# Reading an antibody interface, swap by swap

The target is a polymerase nucleotidyl transferase domain-containing protein from Hyphomicrobiales, possibly just one domain of it: MRRDELIEGILAEADAIRALGATALYIFGSRARDEARDDSDLDAYVDVAPERFGLVELVRLEDLLKSALQIEVQLSTRDALHPRLRARIEREAVRVL

The starting binder is an antibody Fv: VH: QVQLQESGPGLVKPSETLSLTCTVSGFFEGAYLDHWVRQAPGKGLEWLGVIFSSGTSFYNTPFTSRLTISVDTSKNQFSLKLSSVTAADTAVYYCARIDTDGNAHWGQGTLVTVSS VL: EIVLTQSPDFQSVTPKEKVTITCRASQSVGNFLHWYQQKPDQSPKLLIKHASTLVSGIPSRFSGSGSGTDFTLTINSLEAEDAATYYCQQMSKNTATFGQGTKLEIK

This is the structural model for those sequences.
């Protein structure tokens, strides 16, 4: 799936994503660079409304994206990104929502 | 009816790797959260980490360097590996599955003793 | 890191009395706070989910309240079978940590 198709698929779910407590969604890694292999996961992270977003919401959001895009998804929050990698990930990330 | 069962060696030598598997019967459709929790003798519950049905995982901070949790959705199993164990890792180890409605299903627990 | 602090650590209680156990979070956890009961040599049992929702099959004498940082588990009329250790657990953001526990014994 090309990056443009991924972005369109995510945007089609924008209301559902926001309803789960995400305030922004970013993609990064090989799929964001349009360099993904067929079996590559989508790497993504979200900004969240902290009073409305817990561990169950994170897994629900990951499942929603997997179902909508029909690919494997690795979803995190911004503050759970590995500290050594966070600055690089934030610079390369493409904001979708 | 969802049922969980921990399995693995009950005795592990210091400096070795503790390895456990949780087998879940009564299949789940949809996403779920799989946890490992332990309880040292006479102590409280200590959360070790979680893995999603997708394979995404988060670990409790003291364990990030020693702990790996993995999932095999085709076998309805998830596993724990804790490296470089000491006597302080002696505990009852529980597996648990949480559904997206927040309902919890726990295994019976298995005692793992770390001793020479 | 979110730390949950329960109070009291231990309480000896007469049957039929009302029991209150508190859980304080070091930062807001919204309503992502759950209560467990654990009897000796048994697995933890979920009583209350999302601060105040009673789990199906749990006696109505159990209730939960609170949000944000301050939470309470109440046992309205204690029964002998309620002698156990009680834990709060938070599931906010990306962790699922427990309080230190509150042990209830029957006089």

The site centres on a target helix running from L55 to D63, with hydrophobic L55, V56, L58 and V59 among its charged residues. The target's E51–G54 loop, V73–T77 strand and helical D79 and A80 complete the surface.

Binder residues carry a VH or VL prefix, and numbering is sequential along each chain. Every structure and binding outcome here is computed, and none is measured. Each mutant is built on the current lead, initially the starting Fv, and compared with it.

## 1. VL N31S

VL N31, in CDR-L1, makes no steady contact with the target. Would serine here mature affinity?

No, predicted affinity stays flat. Serine finds no partner either, so exchanging these small polar side chains probably matters little. The starting Fv remains the current lead.

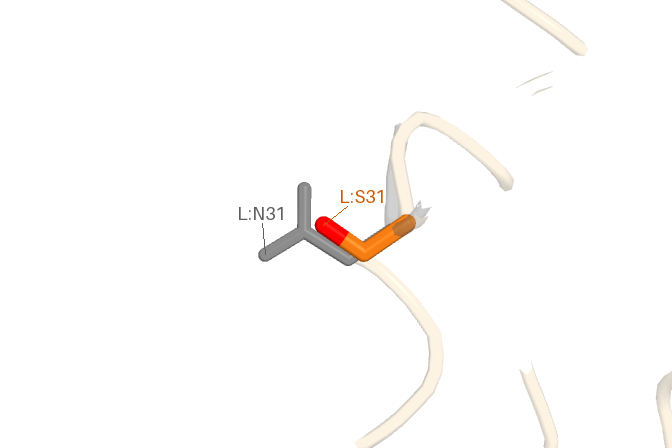
VL N31S has no target residue near enough to draw; close-ups show old side chains in gray, new ones in orange and target residues in blue. Throughout, dashed lines are the polar contacts of just the one model drawn; the text goes by what most predictions agree on, which may be fewer bonds.

## 2. VH F58M and VH D101Y

VH F58 in CDR-H2 rests against target L58 and A80, while VH D101 in CDR-H3 grazes target R60. Do methionine and tyrosine, respectively, leave binding better or worse?

Worse, by prediction, so both are dropped. Methionine keeps target L58 but loses A80, tyrosine only skims R60, and VL K93 picks up target P50. Losing the broad aromatic ring may be the cost, though the swaps cannot be separated.

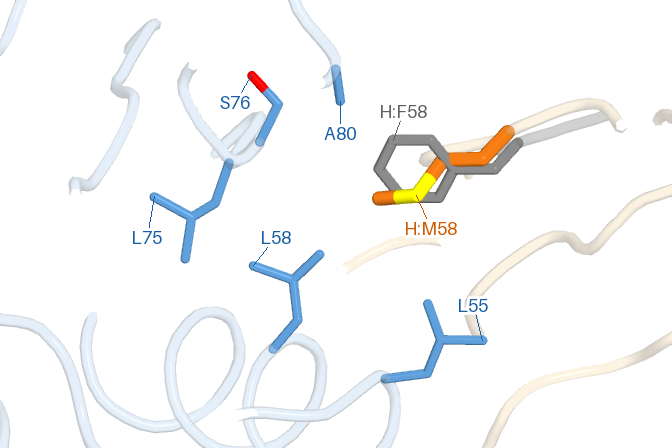
VH F58M beside target L55, L58, S76 and A80.

## 3. VH S54H and VL N94F

VH S54 in CDR-H2 hydrogen-bonds to target E62, and VL N94 in CDR-L3 brushes target L55 and A80. Does swapping in histidine and phenylalanine hurt binding?

Yes, predicted binding suffers badly, and neither stays. The mutant cannot be placed reliably on the target, so its contacts are unknown. Either ring could crowd the interface, and histidine may forfeit the serine's hydrogen bond.

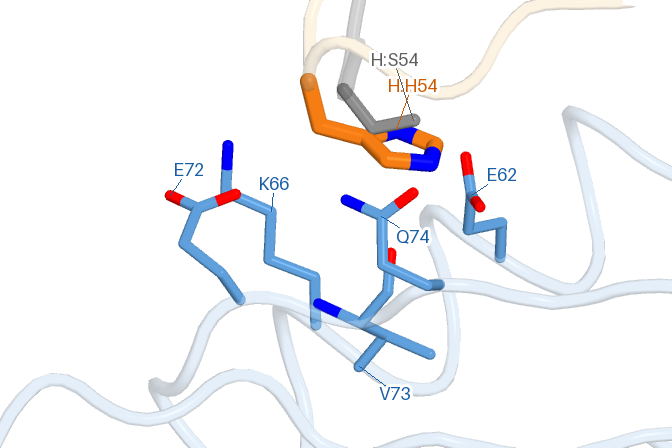
VH S54H, laid onto the current lead's pose, near target E62, K66 and Q74.

## 4. VL T95A

VL T95 in CDR-L3 just reaches target L55. Would alanine count as an affinity-maturing swap?

No, it erodes predicted affinity, and threonine stays. Alanine makes the same faint contact, so the contacts do not explain the loss. Perhaps a larger or polar side chain helps support the loop.

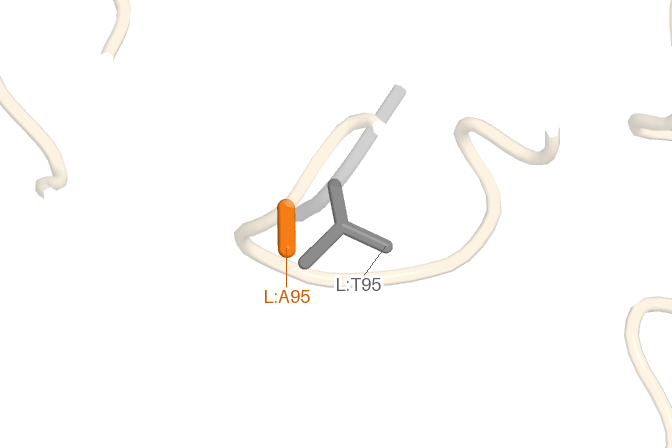
VL T95A, with no target residue close enough to draw.

## 5. VL T95Q

That same threonine, at the fringe of target L55, now becomes glutamine. Does this mutant hold the target more or less tightly than the current lead?

Neither; modelled binding looks about equal, and the current lead stands. Glutamine also grazes target L55. Elsewhere, VL K93 gains target P50 and VL S28 loses its hydrogen bond to target E51. Glutamine may supply bulk or polarity that alanine lacks.

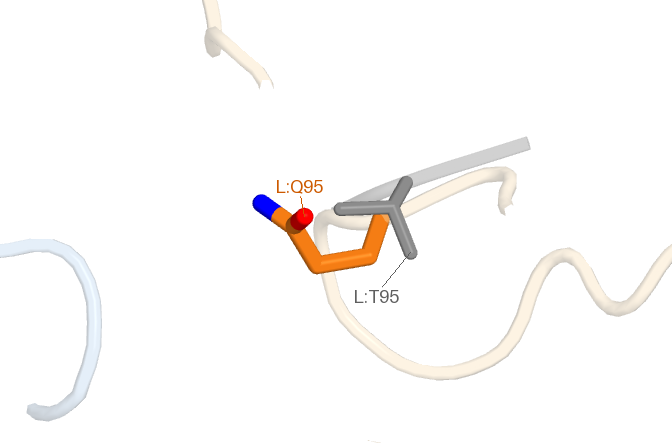
VL T95Q, with no target residue within drawing range.

## 6. VH G30S and VL S92L

VH G30 in CDR-H1 has no steady target partner, and VL S92 in CDR-L3 lightly touches target P50, F53 and G54. Does this pair of swaps hurt binding?

No, it is predicted to help, and both swaps enter the current lead. Leucine lies against target E51, while the new serine brushes target D63. The backbones of VH S54 and VH T56 gain hydrogen bonds to target Q74, and VH F58 reaches target L55. A closer overall fit seems likely, but neither swap can claim it alone.

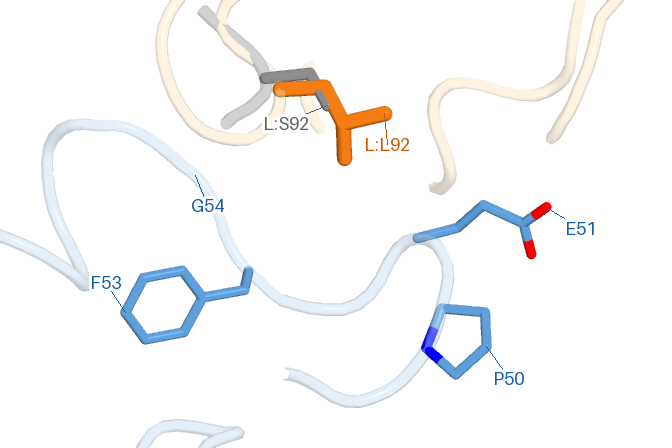
VL S92L with target P50, E51, F53 and G54.

## 7. VL N94T

In the current lead, VL N94 of CDR-L3 sits against target A80. Would threonine mature affinity?

Yes, predicted affinity improves, and the swap is carried forward. Threonine keeps target A80 and adds T77, while VH F58 trades target L55 for S76. The compact, branched side chain and its methyl group probably fit this corner better than an amide does.

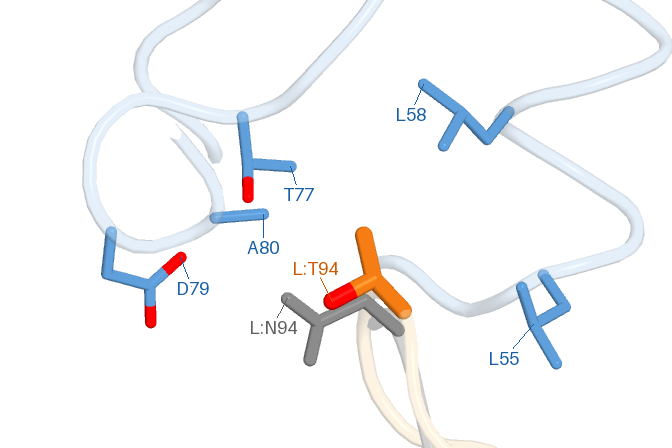
VL N94T among target L55, T77, D79 and A80.

## 8. VH D101P

VH D101 makes only glancing contact with target R60. Is binding better or worse with proline?

Neither; the prediction is about level, so aspartate stays. Proline skims target R60 just as lightly. Since removing the negative charge has little effect, the aspartate probably forms no important salt bridge.

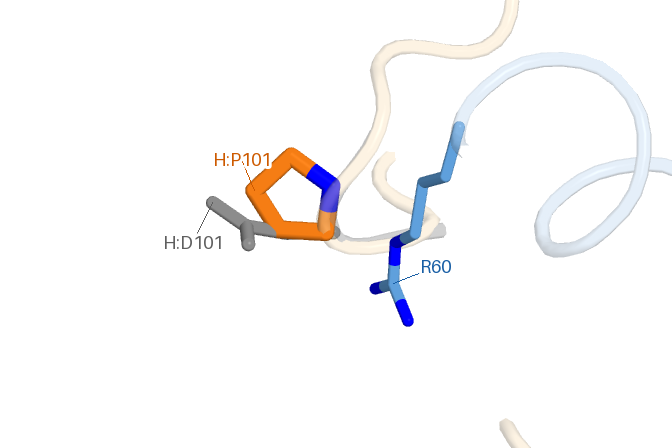
VH D101P next to target R60.

## 9. VH F58V and VL V29L

VH F58 now covers target L58, S76 and A80, while VL V29 in CDR-L1 grazes target E51. Does shrinking the first and lengthening the second hurt binding?

Yes, computed binding falls sharply, and the pair is discarded. The new valine holds no steady target contact, whereas leucine still grazes E51. Valine is probably too short to span the gap the ring fills, although a contribution from VL V29L cannot be excluded.

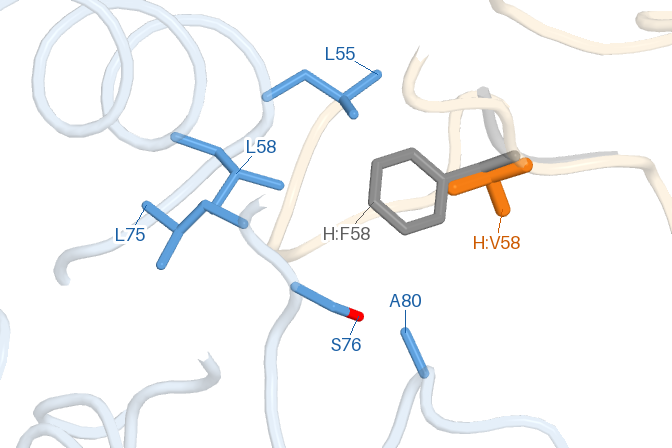
VH F58V with target L55, L58, S76 and A80.

## 10. VH Y32M and VH F58Y

VH Y32 in CDR-H1 brushes target V59, and VH F58 lies on target L58, S76 and A80. Would methionine and tyrosine at these positions mature affinity?

No, predicted affinity erodes severely, and neither is kept. Methionine still brushes target V59. Tyrosine retains target L58 and A80, loses S76 and hydrogen-bonds to the L75 backbone. VH S30 gains a hydrogen bond to target D63, but the backbones of VH S54 and VH T56 lose theirs to target Q74. Accommodating the hydroxyl may pull CDR-H2 off the strand, though VH Y32M could also matter.

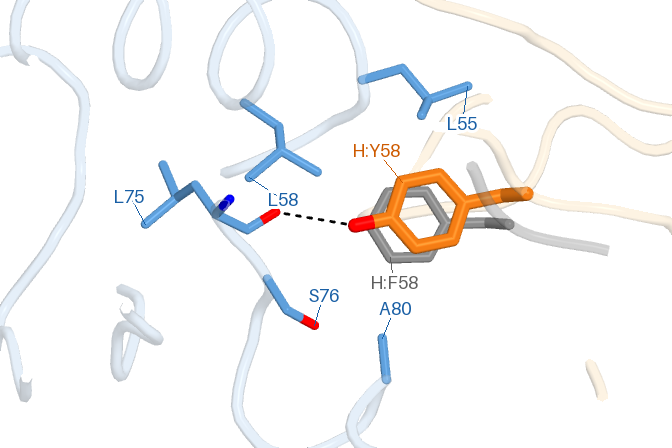
VH F58Y beside target L58, L75, S76 and A80.

## 11. VH L33Y

VH L33 in CDR-H1 nestles against target L55, V56 and V59. Does tyrosine leave binding better or worse?

Worse, in the model, so leucine remains. Tyrosine meets the same residues, but VH A31 loses its packing against target D63. The larger, more polar ring may suit this hydrophobic patch less well and nudge the loop.

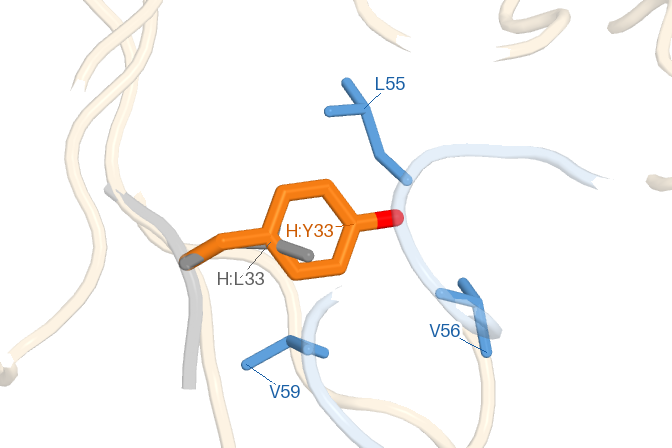
VH L33Y against target L55, V56 and V59.

## 12. VH T56W

VH T56 in CDR-H2 hydrogen-bonds to target E62 and Q74, and its backbone also bonds to Q74. Does tryptophan hurt binding?

Yes, the predicted loss is large, and threonine is retained. Tryptophan leans on target Q74 and S76 and bonds to the L75 backbone, but the original hydrogen bonds disappear. The new packing apparently cannot replace a small, well-placed hydroxyl.

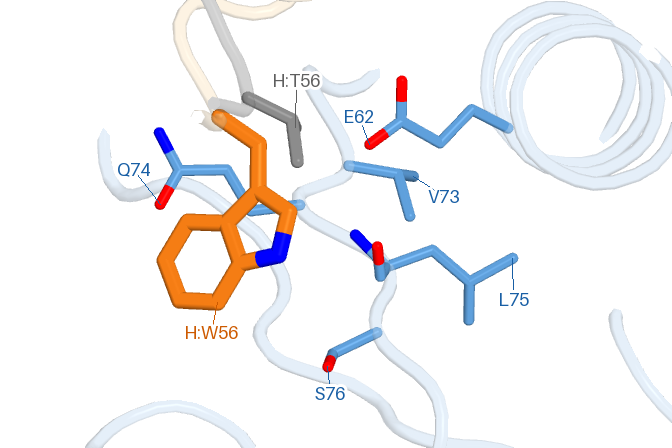
VH T56W with target E62, Q74, L75 and S76.

## 13. VL V29N

VL V29 has only a marginal contact with target E51. Would asparagine be an affinity-maturing swap?

No, computed affinity holds steady, and the current lead is unchanged. Asparagine is equally peripheral, while VH F58 regains target L55. This position seems to contribute little directly, which strengthens the suspicion that VH F58V drives the loss in mutant 9.

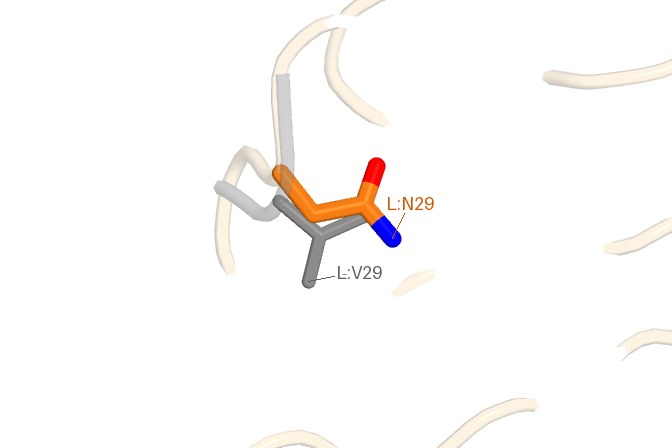
VL V29N, with no target residue near enough to show.

## 14. VH A31D

VH A31 in CDR-H1 tucks against target D63. Is binding better or worse with aspartate?

Far worse, by prediction, so alanine stays. Aspartate makes no steady contact, and the binder shifts on the target. VH L33 loses target L55 and V59, and VH F52 trades target L55 for V56. New contacts from VH S54 to target D63 and from VH T56 to target V59 do not compensate. Repulsion between the new carboxylate and target D63 is the likely trigger.

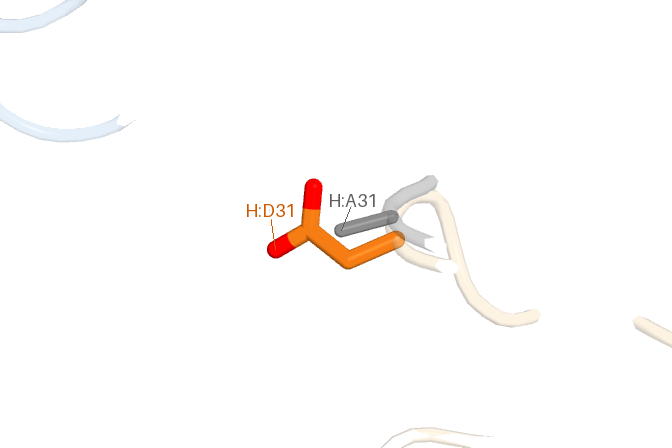
VH A31D, with the earlier binder laid onto the new pose and no target residue close enough to draw.

## 15. VH L33N and VL K93N

VH L33 contacts target L55, V56 and V59. VL K93 in CDR-L3 forms a salt bridge with target D79 and pairs its backbone with those of target F53 and L55. Does asparagine at both positions hurt binding?

Yes, modelled binding drops steeply, and both swaps are rejected. No trustworthy pose emerges to show new contacts. Putting an amide on a hydrophobic patch and removing a complementary charge are both plausible causes.

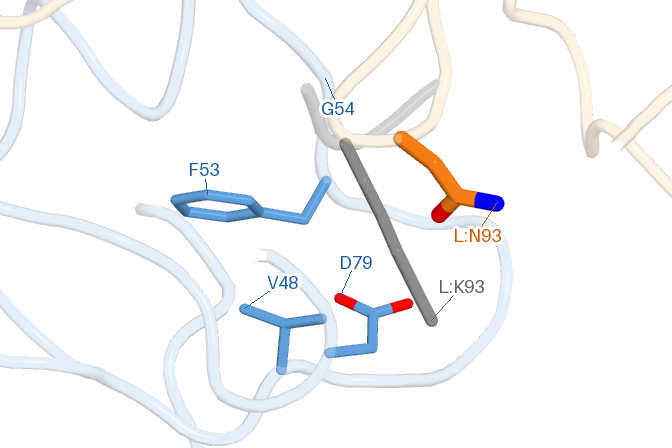
VL K93N, laid onto the current lead's pose, near target F53, G54 and D79.

## 16. VL A96G

VL A96 in CDR-L3 skims target L55. Would trimming it to glycine mature affinity?

No, expected affinity stays flat, and alanine is kept. Glycine remains in faint contact with target L55, suggesting that the methyl group adds little.

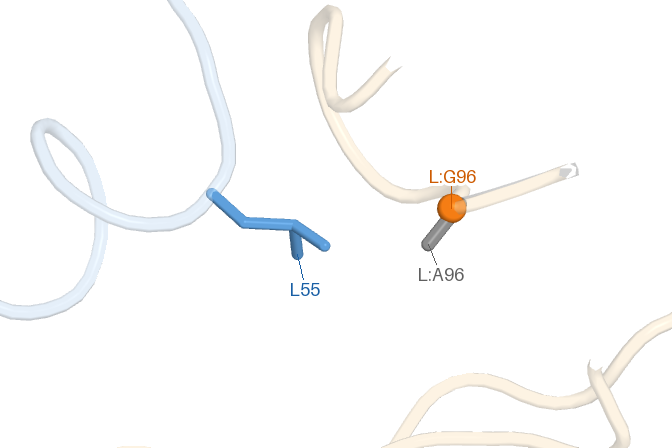
VL A96G near target L55.

## 17. VH F52L and VL M91E

VH F52 in CDR-H2 presses on target L55, L58, V59 and E62. VL M91 in CDR-L3 packs against target L55 and shares a backbone hydrogen bond with it. Do leucine and glutamate leave binding better or worse?

Better, by prediction, and this mutant becomes the current lead. Leucine keeps target L58 and V59, while VH F58 picks up target L55. Glutamate lies along target G54 and L55 and hydrogen-bonds to the backbone of L55 and V56.

Those two residues begin the target helix, where free backbone NH groups tend to welcome a carboxylate. Such capping may outweigh the like charge of nearby target E57, although neither swap is tested alone.

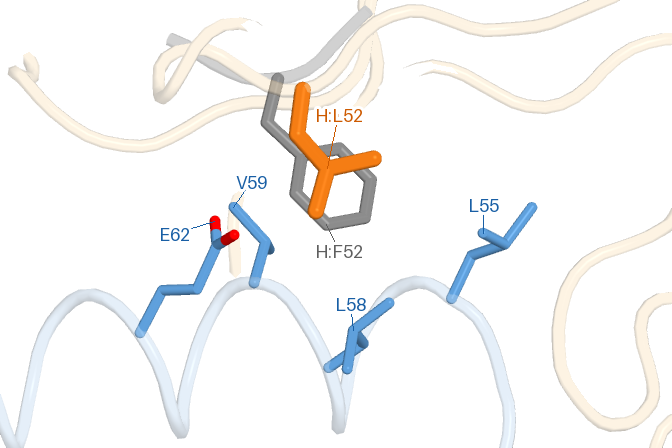
VH F52L with target L55, L58, V59 and E62.

## 18. VH G102M

VH G102 in CDR-H3 only just meets target V56. Does methionine hurt binding?

No, predicted binding is essentially unchanged, so glycine stays. Methionine settles against target V56, and VL T94 regains contact with target T77. The cost of ordering a flexible side chain may offset the added packing.

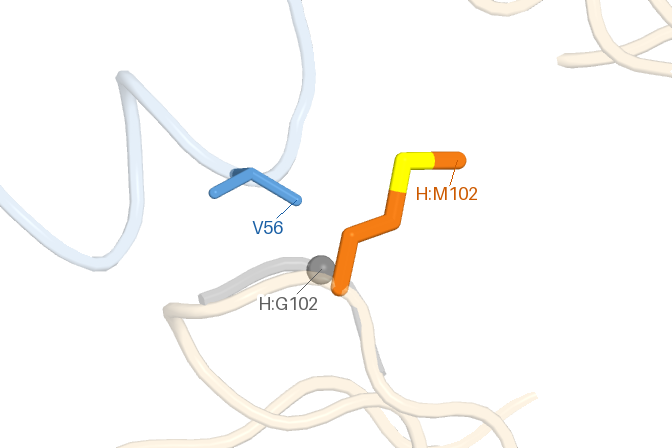
VH G102M beside target V56.

## What this target wants

The best design overall carries VH G30S, VH F52L, VL M91E, VL S92L and VL N94T. It is predicted to bind far better than the start, with a confidently modelled interface.

Its sequence is: VH: QVQLQESGPGLVKPSETLSLTCTVSGFFESAYLDHWVRQAPGKGLEWLGVILSSGTSFYNTPFTSRLTISVDTSKNQFSLKLSSVTAADTAVYYCARIDTDGNAHWGQGTLVTVSS VL: EIVLTQSPDFQSVTPKEKVTITCRASQSVGNFLHWYQQKPDQSPKLLIKHASTLVSGIPSRFSGSGSGTDFTLTINSLEAEDAATYYCQQELKTTATFGQGTKLEIK

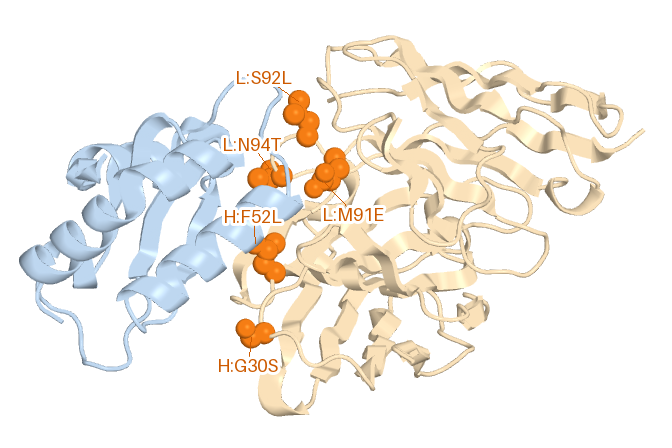
The final complex, with the target in pale blue, the binder in pale orange and side chains that differ from the start as orange spheres.

The predictions favor hydrophobic cover for target L55, V56, L58 and V59, supplied by VH L33, VH V50, VH L52 and VH F58. Beside that patch, they favor the small hydroxyl residues VH S54 and VH T56, which hydrogen-bond to target E62 and Q74. Small, uncharged VH A31 meets target D63, and VH T100 rests on target R60.

On the other chain, the favored design caps the helix with VL E91, pairs positive VL K93 with target D79 and sets compact VL T94 against target A80. VL S28 and VL L92 engage target E51, while aromatic VL F32 covers that loop. Some of these residues are never varied and others change only in pairs, so their individual worth is uncertain.

The predictions argue against an acid at VH 31, bulky rings at VH 33 or VH 56, and alanine at VL 95. Every mutant that replaces VH F58 also fares worse, though each carries a second swap. Extra contacts alone do not ensure a predicted gain, especially when they displace the hydrogen bonds between CDR-H2 and the target.